Biochemist: The target is an RNA-binding S4 domain-containing protein from Acetobacteraceae, possibly just one domain of it. The binder is a nanobody, numbered sequentially along its chain rather than by an antibody scheme.

Target sequence: MTLFPLSSALCRLGLAGSPQEAQALIRLELVRIDGDRATASASVGYGVTISLRNGPSAVVSRQAMGVR

Starting nanobody: QVQLVESGGGLVQAGGSLRLSCAASGSIRNFVFLGWYRQAPGKQRELVAAIFLSGYISYADSVKGRFTISRDNAKNTVYLQMNSLKPGDTAVYYCNLESASGSDDEEYWGQGTQVTVSS

Computed backbone of the complex, before any changes:
């Protein structure tokens, strides 16, 4: 079972432009995991939808994460 | 070190407009967070609007459709255009910028500018 730290997933999905931006998004409670609030220590697996409040979203998939 | 100077606050009647400016002493091109907070007497400081390096922009629900955040990288300045002002928008407004390095020394705050909206 593959899990990604939320901040890493945000960067790899293009929802954050840097690790520092990802941490700011999480700290400000702007990130949702399948529509629910995310904690700073959250991890996500394949099939989960990560979204920004009133913003873009992406699904954690093998293609989206750049894994073959 | 980056220093921030806010301006544009003042007294305005309800329904009026103000434009706040936050001028930085250095380049803001690579900052990961450019934001405006506000704090009314007796209340906690709240995020009003922010631009992130990725281009994502967030607004507080109470100001959506009325406030617009923007930046001018050539002038190293962040703006907050405030339209249709209400007495509930009365607060001290603070500019807060965070650089890409992520250390505590890379977060910058202005001293604040007062906005007062009279009915």
């Amino acid at each position: 079972m593959t899990l990604f730290p939320l901040s890493s997933a945000l960067c790899r999905l293009g929802l954050a432009g840097s690790p520092q931006e990802a941490q700011a998004l999480i700290r400000l409670e702007l990130v949702r995991i399948d529509g629910d609030r995310a904690t700073a220590s959250a991890s996500v697996g394949y099939g989960v939808t990560i979204s920004l409040r009133n913003g873009p979203s992406a699904v954690v998939s093998r293609q989206a994460m750049g894994v073959r | 070190q980056v220093q921030l100077v806010e301006s544009g606050g003042g007294l305005v009647q309800a329904g009026g407009s103000l434009r706040l400016s936050c001028a930085a002493s250095g380049s803001i091109r690579n900052f990961v967070f450019l934001g405006w907070y506000r704090q009314a007497p007796g209340k906690q400081r709240e995020l009003v609007a922010a631009i992130f390096l990725s281009g994502y922009i967030s607004y507080a629900d109470s100001v959506k459709g009325r406030f617009t955040i923007s930046r001018d990288n050539a002038k190293n300045t962040v703006y907050l255009q405030m339209n249709s002002l209400k007495p509930g928008d009365t607060a001290v407004y603070y500019c807060n910028l965070e650089s890409a390095s992520g250390s505590d020394d890379e977060e910058y705050w202005g001293q604040g500018t007062q906005v007062t909206v009279s009915s």

Where is the site?

Structural biologist: It covers the target's helical residues Q20, E21, A24, L25, R27 and L28, strand residues L52, G55 and P56, and loop residues L15, A16, G17, L30, R53 and N54. Every structure and change in binding here is computed, not measured.

Biochemist: The opening round puts L53K and Y56R into the nanobody's CDR2. What's the predicted effect on binding?

Structural biologist: Negative. In the starting design, the binder's L53 only grazes target E21, while its Y56 rests against target L25, L52 and P56 and hydrogen-bonds to the backbone of target R53. The variant cannot be placed reliably. Arginine probably suits that greasy patch poorly, but neither mutation is tested alone.

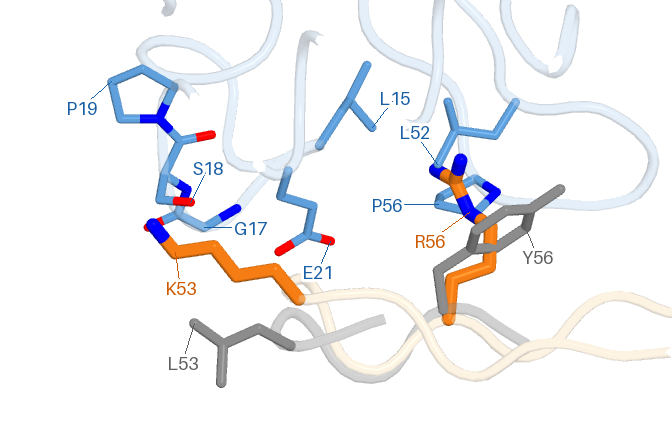
Y56R and L53K, laid onto the earlier pose near target E21, L52 and P56, with old side chains gray, new ones orange and target residues blue. Dashes in these pictures mark polar contacts in a single prediction; the text counts only contacts that most of the models share.

Biochemist: Would you label F52S, also in CDR2, a predicted gain, loss or neutral?

Structural biologist: Loss. The binder's F52 lies across target E21, A24, L25, L28 and L30, and with serine no dependable pose emerges. A small polar side chain presumably leaves those leucines uncovered.

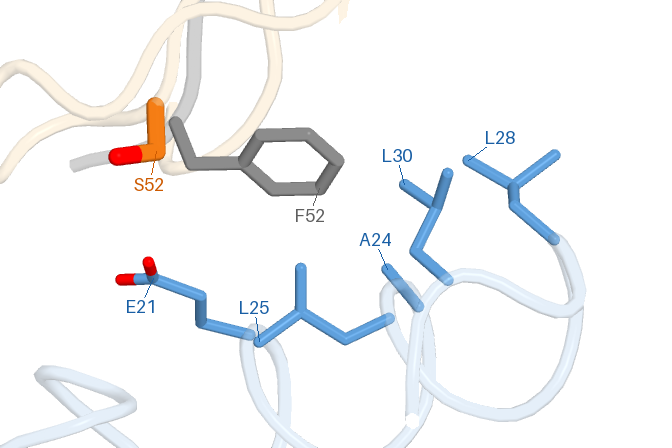
F52S, laid onto the earlier pose beside target E21, A24, L25, L28 and L30.

Biochemist: Tell me what E107Q, in CDR3, is expected to do to affinity.

Structural biologist: It raises it greatly, and this becomes the baseline, the best design so far. The binder's E107 has no lasting target contact, Q107 just brushes target R27, and the binder's F52 loses touch with target A24. Shedding a negative charge might help, but these contacts don't explain so large a gain.

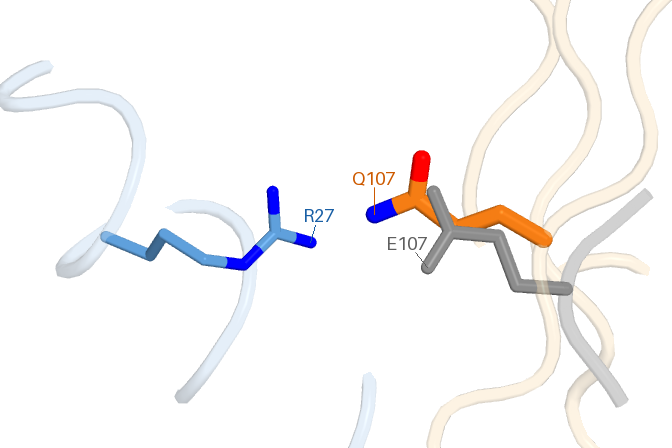
E107Q beside target R27.

Biochemist: Is the new baseline predicted to bind more weakly or more strongly with F52H and E98Y?

Structural biologist: Much more weakly. Histidine makes the binder's ring at 52 smaller and more polar, and tyrosine cannot form the salt bridge from E98, in CDR3, to target R27. The pose becomes uncertain, and either mutation could be responsible.

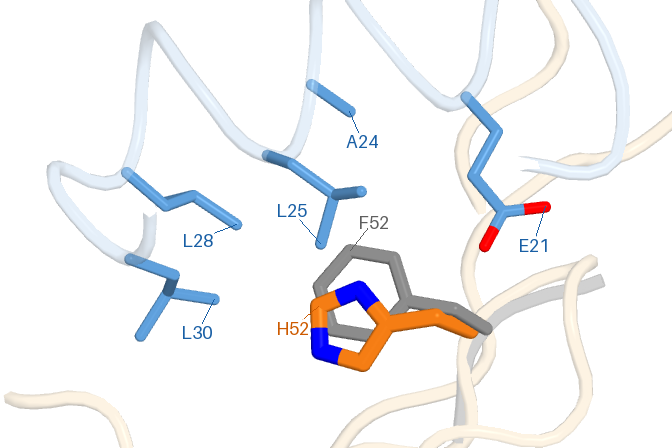
F52H, laid onto the earlier pose beside target E21, L25, L28 and L30.

Biochemist: What's the computed effect of S54D, in CDR2?

Structural biologist: Strongly negative. The binder's S54 nestles against target A16 and hydrogen-bonds to target E21 through both backbone and side chain. The aspartate variant has no trustworthy pose, plausibly because it trades a hydrogen-bond donor for a negative charge right beside a glutamate.

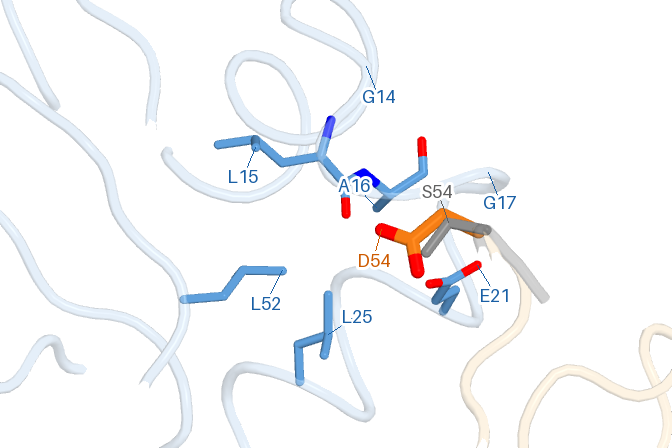
S54D, laid onto the earlier pose near target A16, G17 and E21.

Biochemist: Gain, loss or neutral in the predictions for F33L, in CDR1?

Structural biologist: Gain, so it joins E107Q in the baseline. The binder's F33 leans on target L28, whereas L33 only skims target A24 and L28. A smaller hydrophobic residue may fit more easily beside the helix, though the lighter contact doesn't itself explain the improvement.

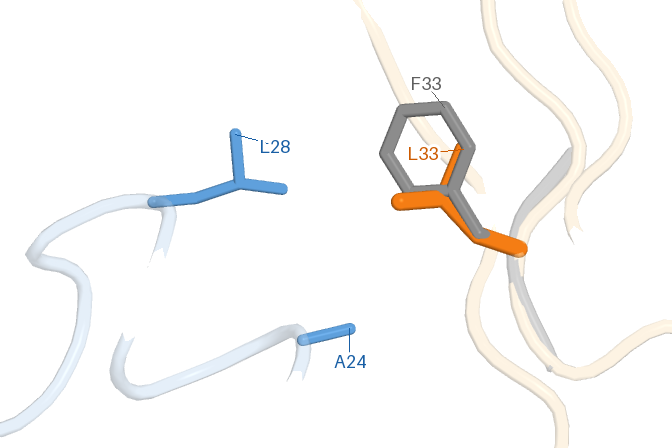
F33L beside target A24 and L28.

Biochemist: What do L53K and Y56W together do to modelled affinity?

Structural biologist: They lower it sharply. The binder's K53 makes a backbone hydrogen bond to target E21, its W56 spreads over target L25, L30, L52, G55 and P56, and its D61 gains a hydrogen bond to target N54. But the tyrosine's hydrogen bond to target R53 goes, as do the binder's Y59 backbone bond to that residue and its S58 contact with target L30. The bulkier ring may displace its neighbours, although the lysine could also be at fault.

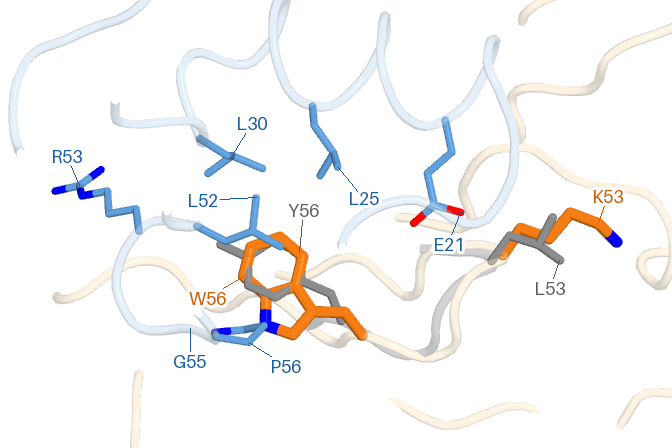
Y56W and L53K with target E21, L25, L30, L52, R53 and P56.

Biochemist: Weaker or stronger, as predicted, with L33I and Y59H?

Structural biologist: Weaker. The binder's I33 sits more firmly against target A24 but gives up the light touch on L28. In CDR2, H59 keeps the backbone hydrogen bond to target R53. Such small contact changes don't reveal which mutation costs more.

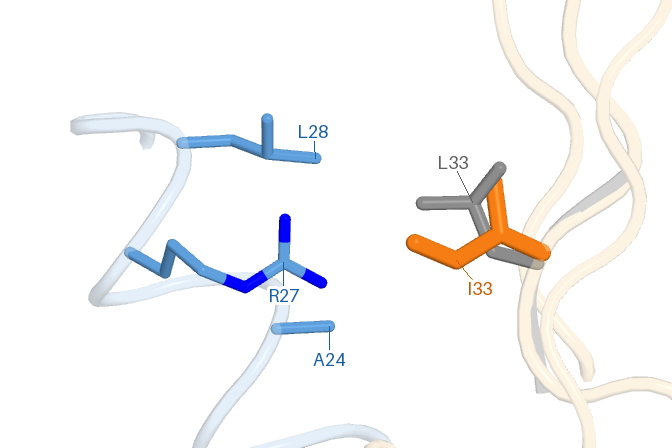
L33I beside target A24, R27 and L28.

Biochemist: What's the expected effect of F52L with A100Q?

Structural biologist: Very negative. Leucine at the binder's position 52 still meets target E21 and L25 but no longer reaches L28 or L30, and the binder's S54 loses target A16. In CDR3, A100 grazes target Q20, and Q100 adds only a faint touch on target S18. The leucine's shorter reach is the likelier cause, though it isn't isolated.

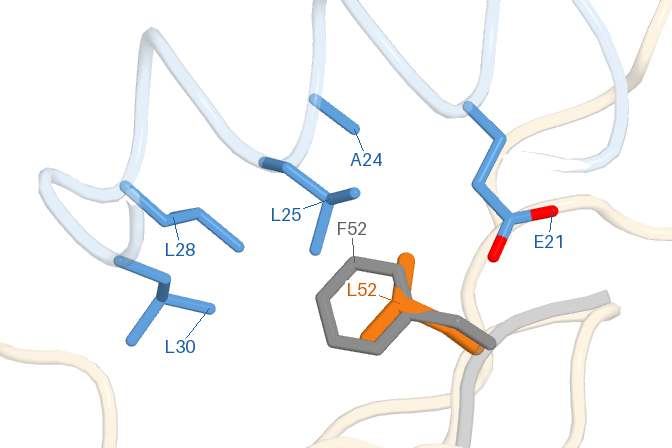
F52L beside target E21, L25, L28 and L30.

Biochemist: How would you label the prediction for L53S with S54D?

Structural biologist: A large loss, with no reliable pose. The binder's L53 has only glancing contact with target S18 and E21, while S54 anchors the loop to E21. S54D alone is similarly costly, so the likely charge repulsion could account for this, and a serine next door doesn't rescue it.

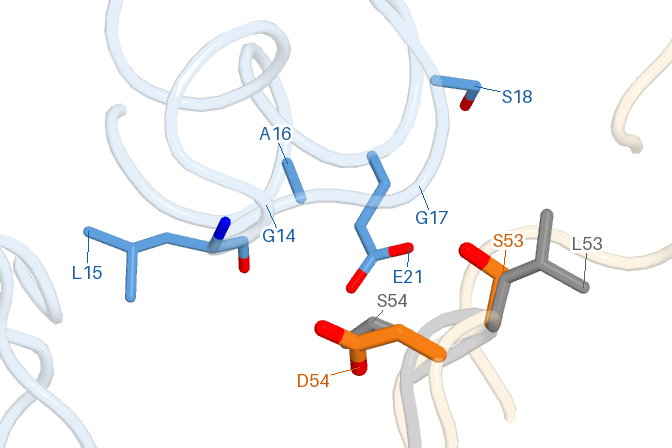
S54D and L53S, laid onto the earlier pose near target A16, S18 and E21.

Biochemist: Tell me what G102P, in CDR3, does to predicted affinity.

Structural biologist: It leaves it about unchanged, so the baseline stays. Glycine and proline both just brush target Q20. The loop apparently tolerates a stiffer backbone here without profiting from it.

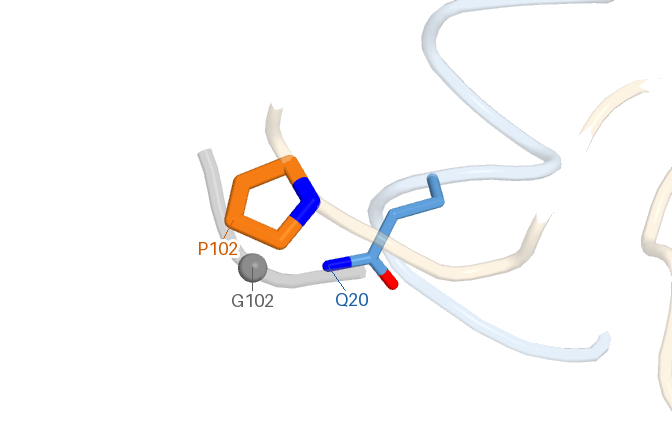
G102P beside target Q20.

Biochemist: Should F52V give weaker or stronger binding in the model?

Structural biologist: Far weaker. The binder's phenylalanine spans target E21, L25, L28 and L30, and with valine the nanobody finds no convincing position. Valine is hydrophobic but short, which suggests this spot needs a broad side chain as well as a nonpolar one.

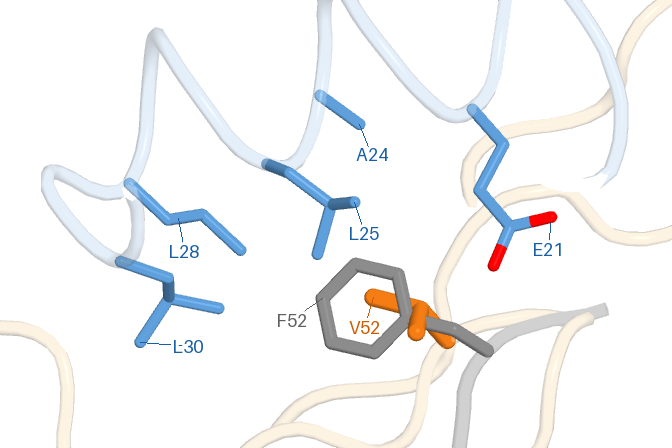
F52V, laid onto the earlier pose beside target E21, L25, L28 and L30.

Biochemist: The predicted effect of S58T, in CDR2?

Structural biologist: Neutral, and it isn't kept. Both residues lie against target L30 and hydrogen-bond to target R53, and the binder's F52 regains target A24. Threonine retains the hydroxyl, and its extra methyl seems to matter little.

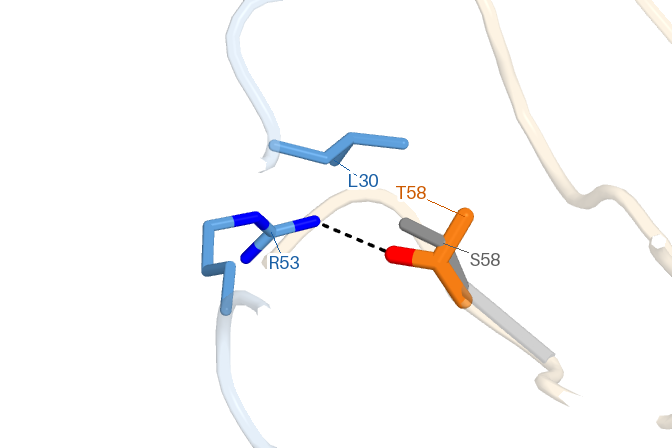
S58T beside target L30 and R53.

Biochemist: Is E98S a computed gain, loss or neutral?

Structural biologist: Loss. The binder's salt bridge to target R27 dwindles to a slight touch. Its F52 picks up target A24, while its S54 lets go of target A16. Serine is short and uncharged, so the missing charge pair is the natural explanation.

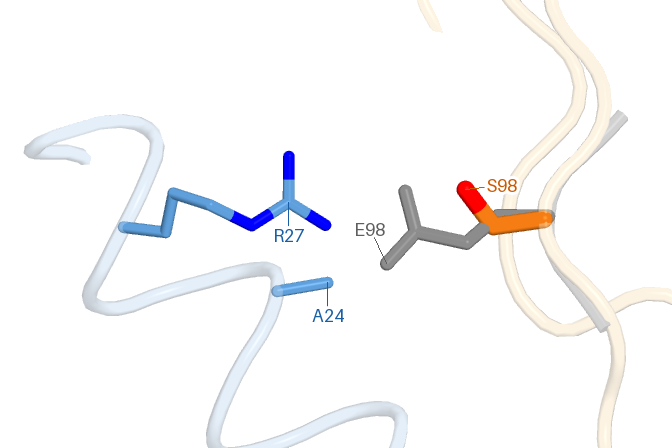
E98S beside target A24 and R27.

Biochemist: What is G102R expected to do to affinity?

Structural biologist: It leaves it much the same, and the baseline stands. Like glycine, the binder's arginine only grazes target Q20. With proline also tolerated, this position seems to lie at the rim of the interface.

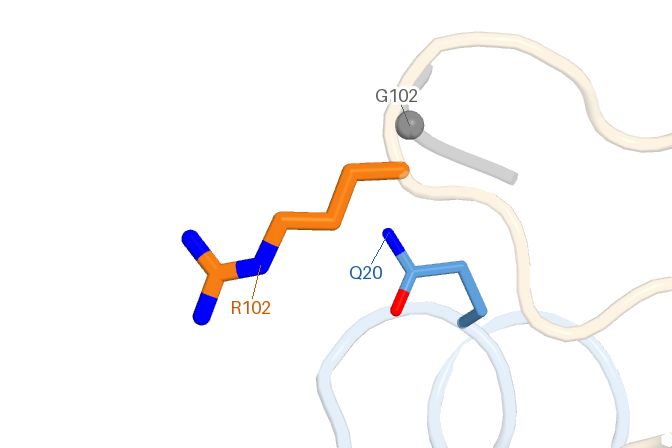
G102R beside target Q20.

Biochemist: Weaker or stronger predicted binding with V32I and L53G?

Structural biologist: Stronger, and both enter the baseline. In CDR1, the binder's I32 sits against target Q20 and E21 just as valine does. Its G53 keeps a faint contact with target E21 and drops the one with S18. Isoleucine may fill the space better, or glycine may let CDR2 settle, but the credit can't be divided.

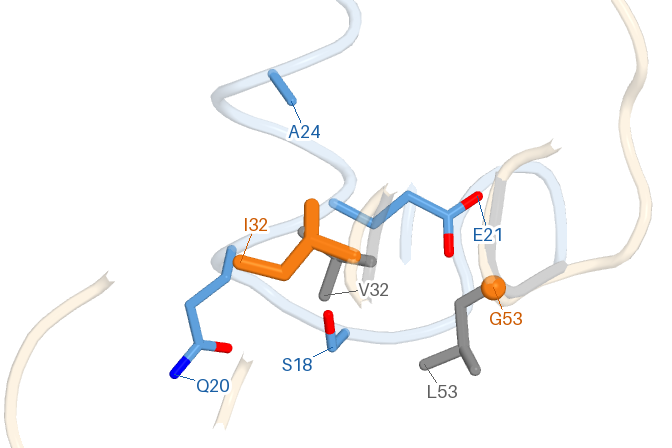
V32I and L53G beside target S18, Q20, E21 and A24.

Biochemist: And the modelled effect of Y56D?

Structural biologist: Strongly negative, leaving no credible pose. The binder's tyrosine covers target L25, L52 and P56 while hydrogen-bonding to the backbone of target R53. Aspartate probably falls short of that bond and brings a charge to a nonpolar surface.

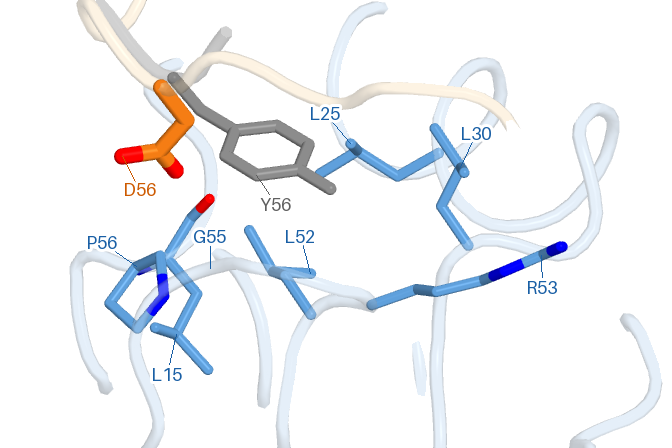
Y56D, laid onto the earlier pose near target L25, L52, R53 and P56.

Biochemist: Which design comes out best overall?

Structural biologist: The one carrying V32I, F33L, L53G and E107Q. It is predicted to bind far better than the start, and its modelled interface is a confident one.

Final nanobody: QVQLVESGGGLVQAGGSLRLSCAASGSIRNFILLGWYRQAPGKQRELVAAIFGSGYISYADSVKGRFTISRDNAKNTVYLQMNSLKPGDTAVYYCNLESASGSDDEQYWGQGTQVTVSS

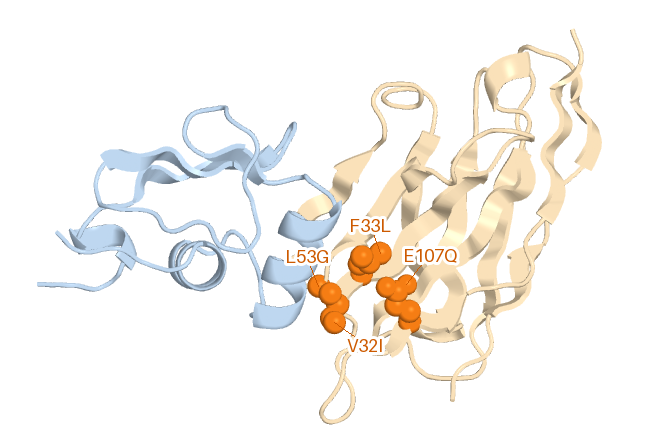
The whole final complex, with the target pale blue, the binder pale orange and the side chains that differ from the start as orange spheres.

Biochemist: So what does this target want from a binder?

Structural biologist: The predictions favor an interface built around CDR2. That means a broad, nonpolar ring at the binder's position 52 over target L25, L28 and L30, a small hydrogen-bond donor at 54 for target E21, and tyrosine at 56 to cover target L25, L52 and P56 while bonding to the R53 backbone. They also favor glutamate at 98 to pair with target R27.

Around that core, the binder's I32 meets target Q20 and E21, and its framework L47 meets target L28. Serine or threonine at 58 lies against target L30, while the binder's Y59 backbone and a salt bridge from D61 hold target R53.

The predicted gains come from the edges: glutamine at 107, leucine at 33, and isoleucine at 32 paired with glycine at 53. Position 102 accepts both substitutions tried. The predictions argue against shrinking F52, putting aspartate at 54 or 56, or removing the charge at 98. Arginine and tryptophan at 56 also fare badly, though each appears only alongside lysine at 53.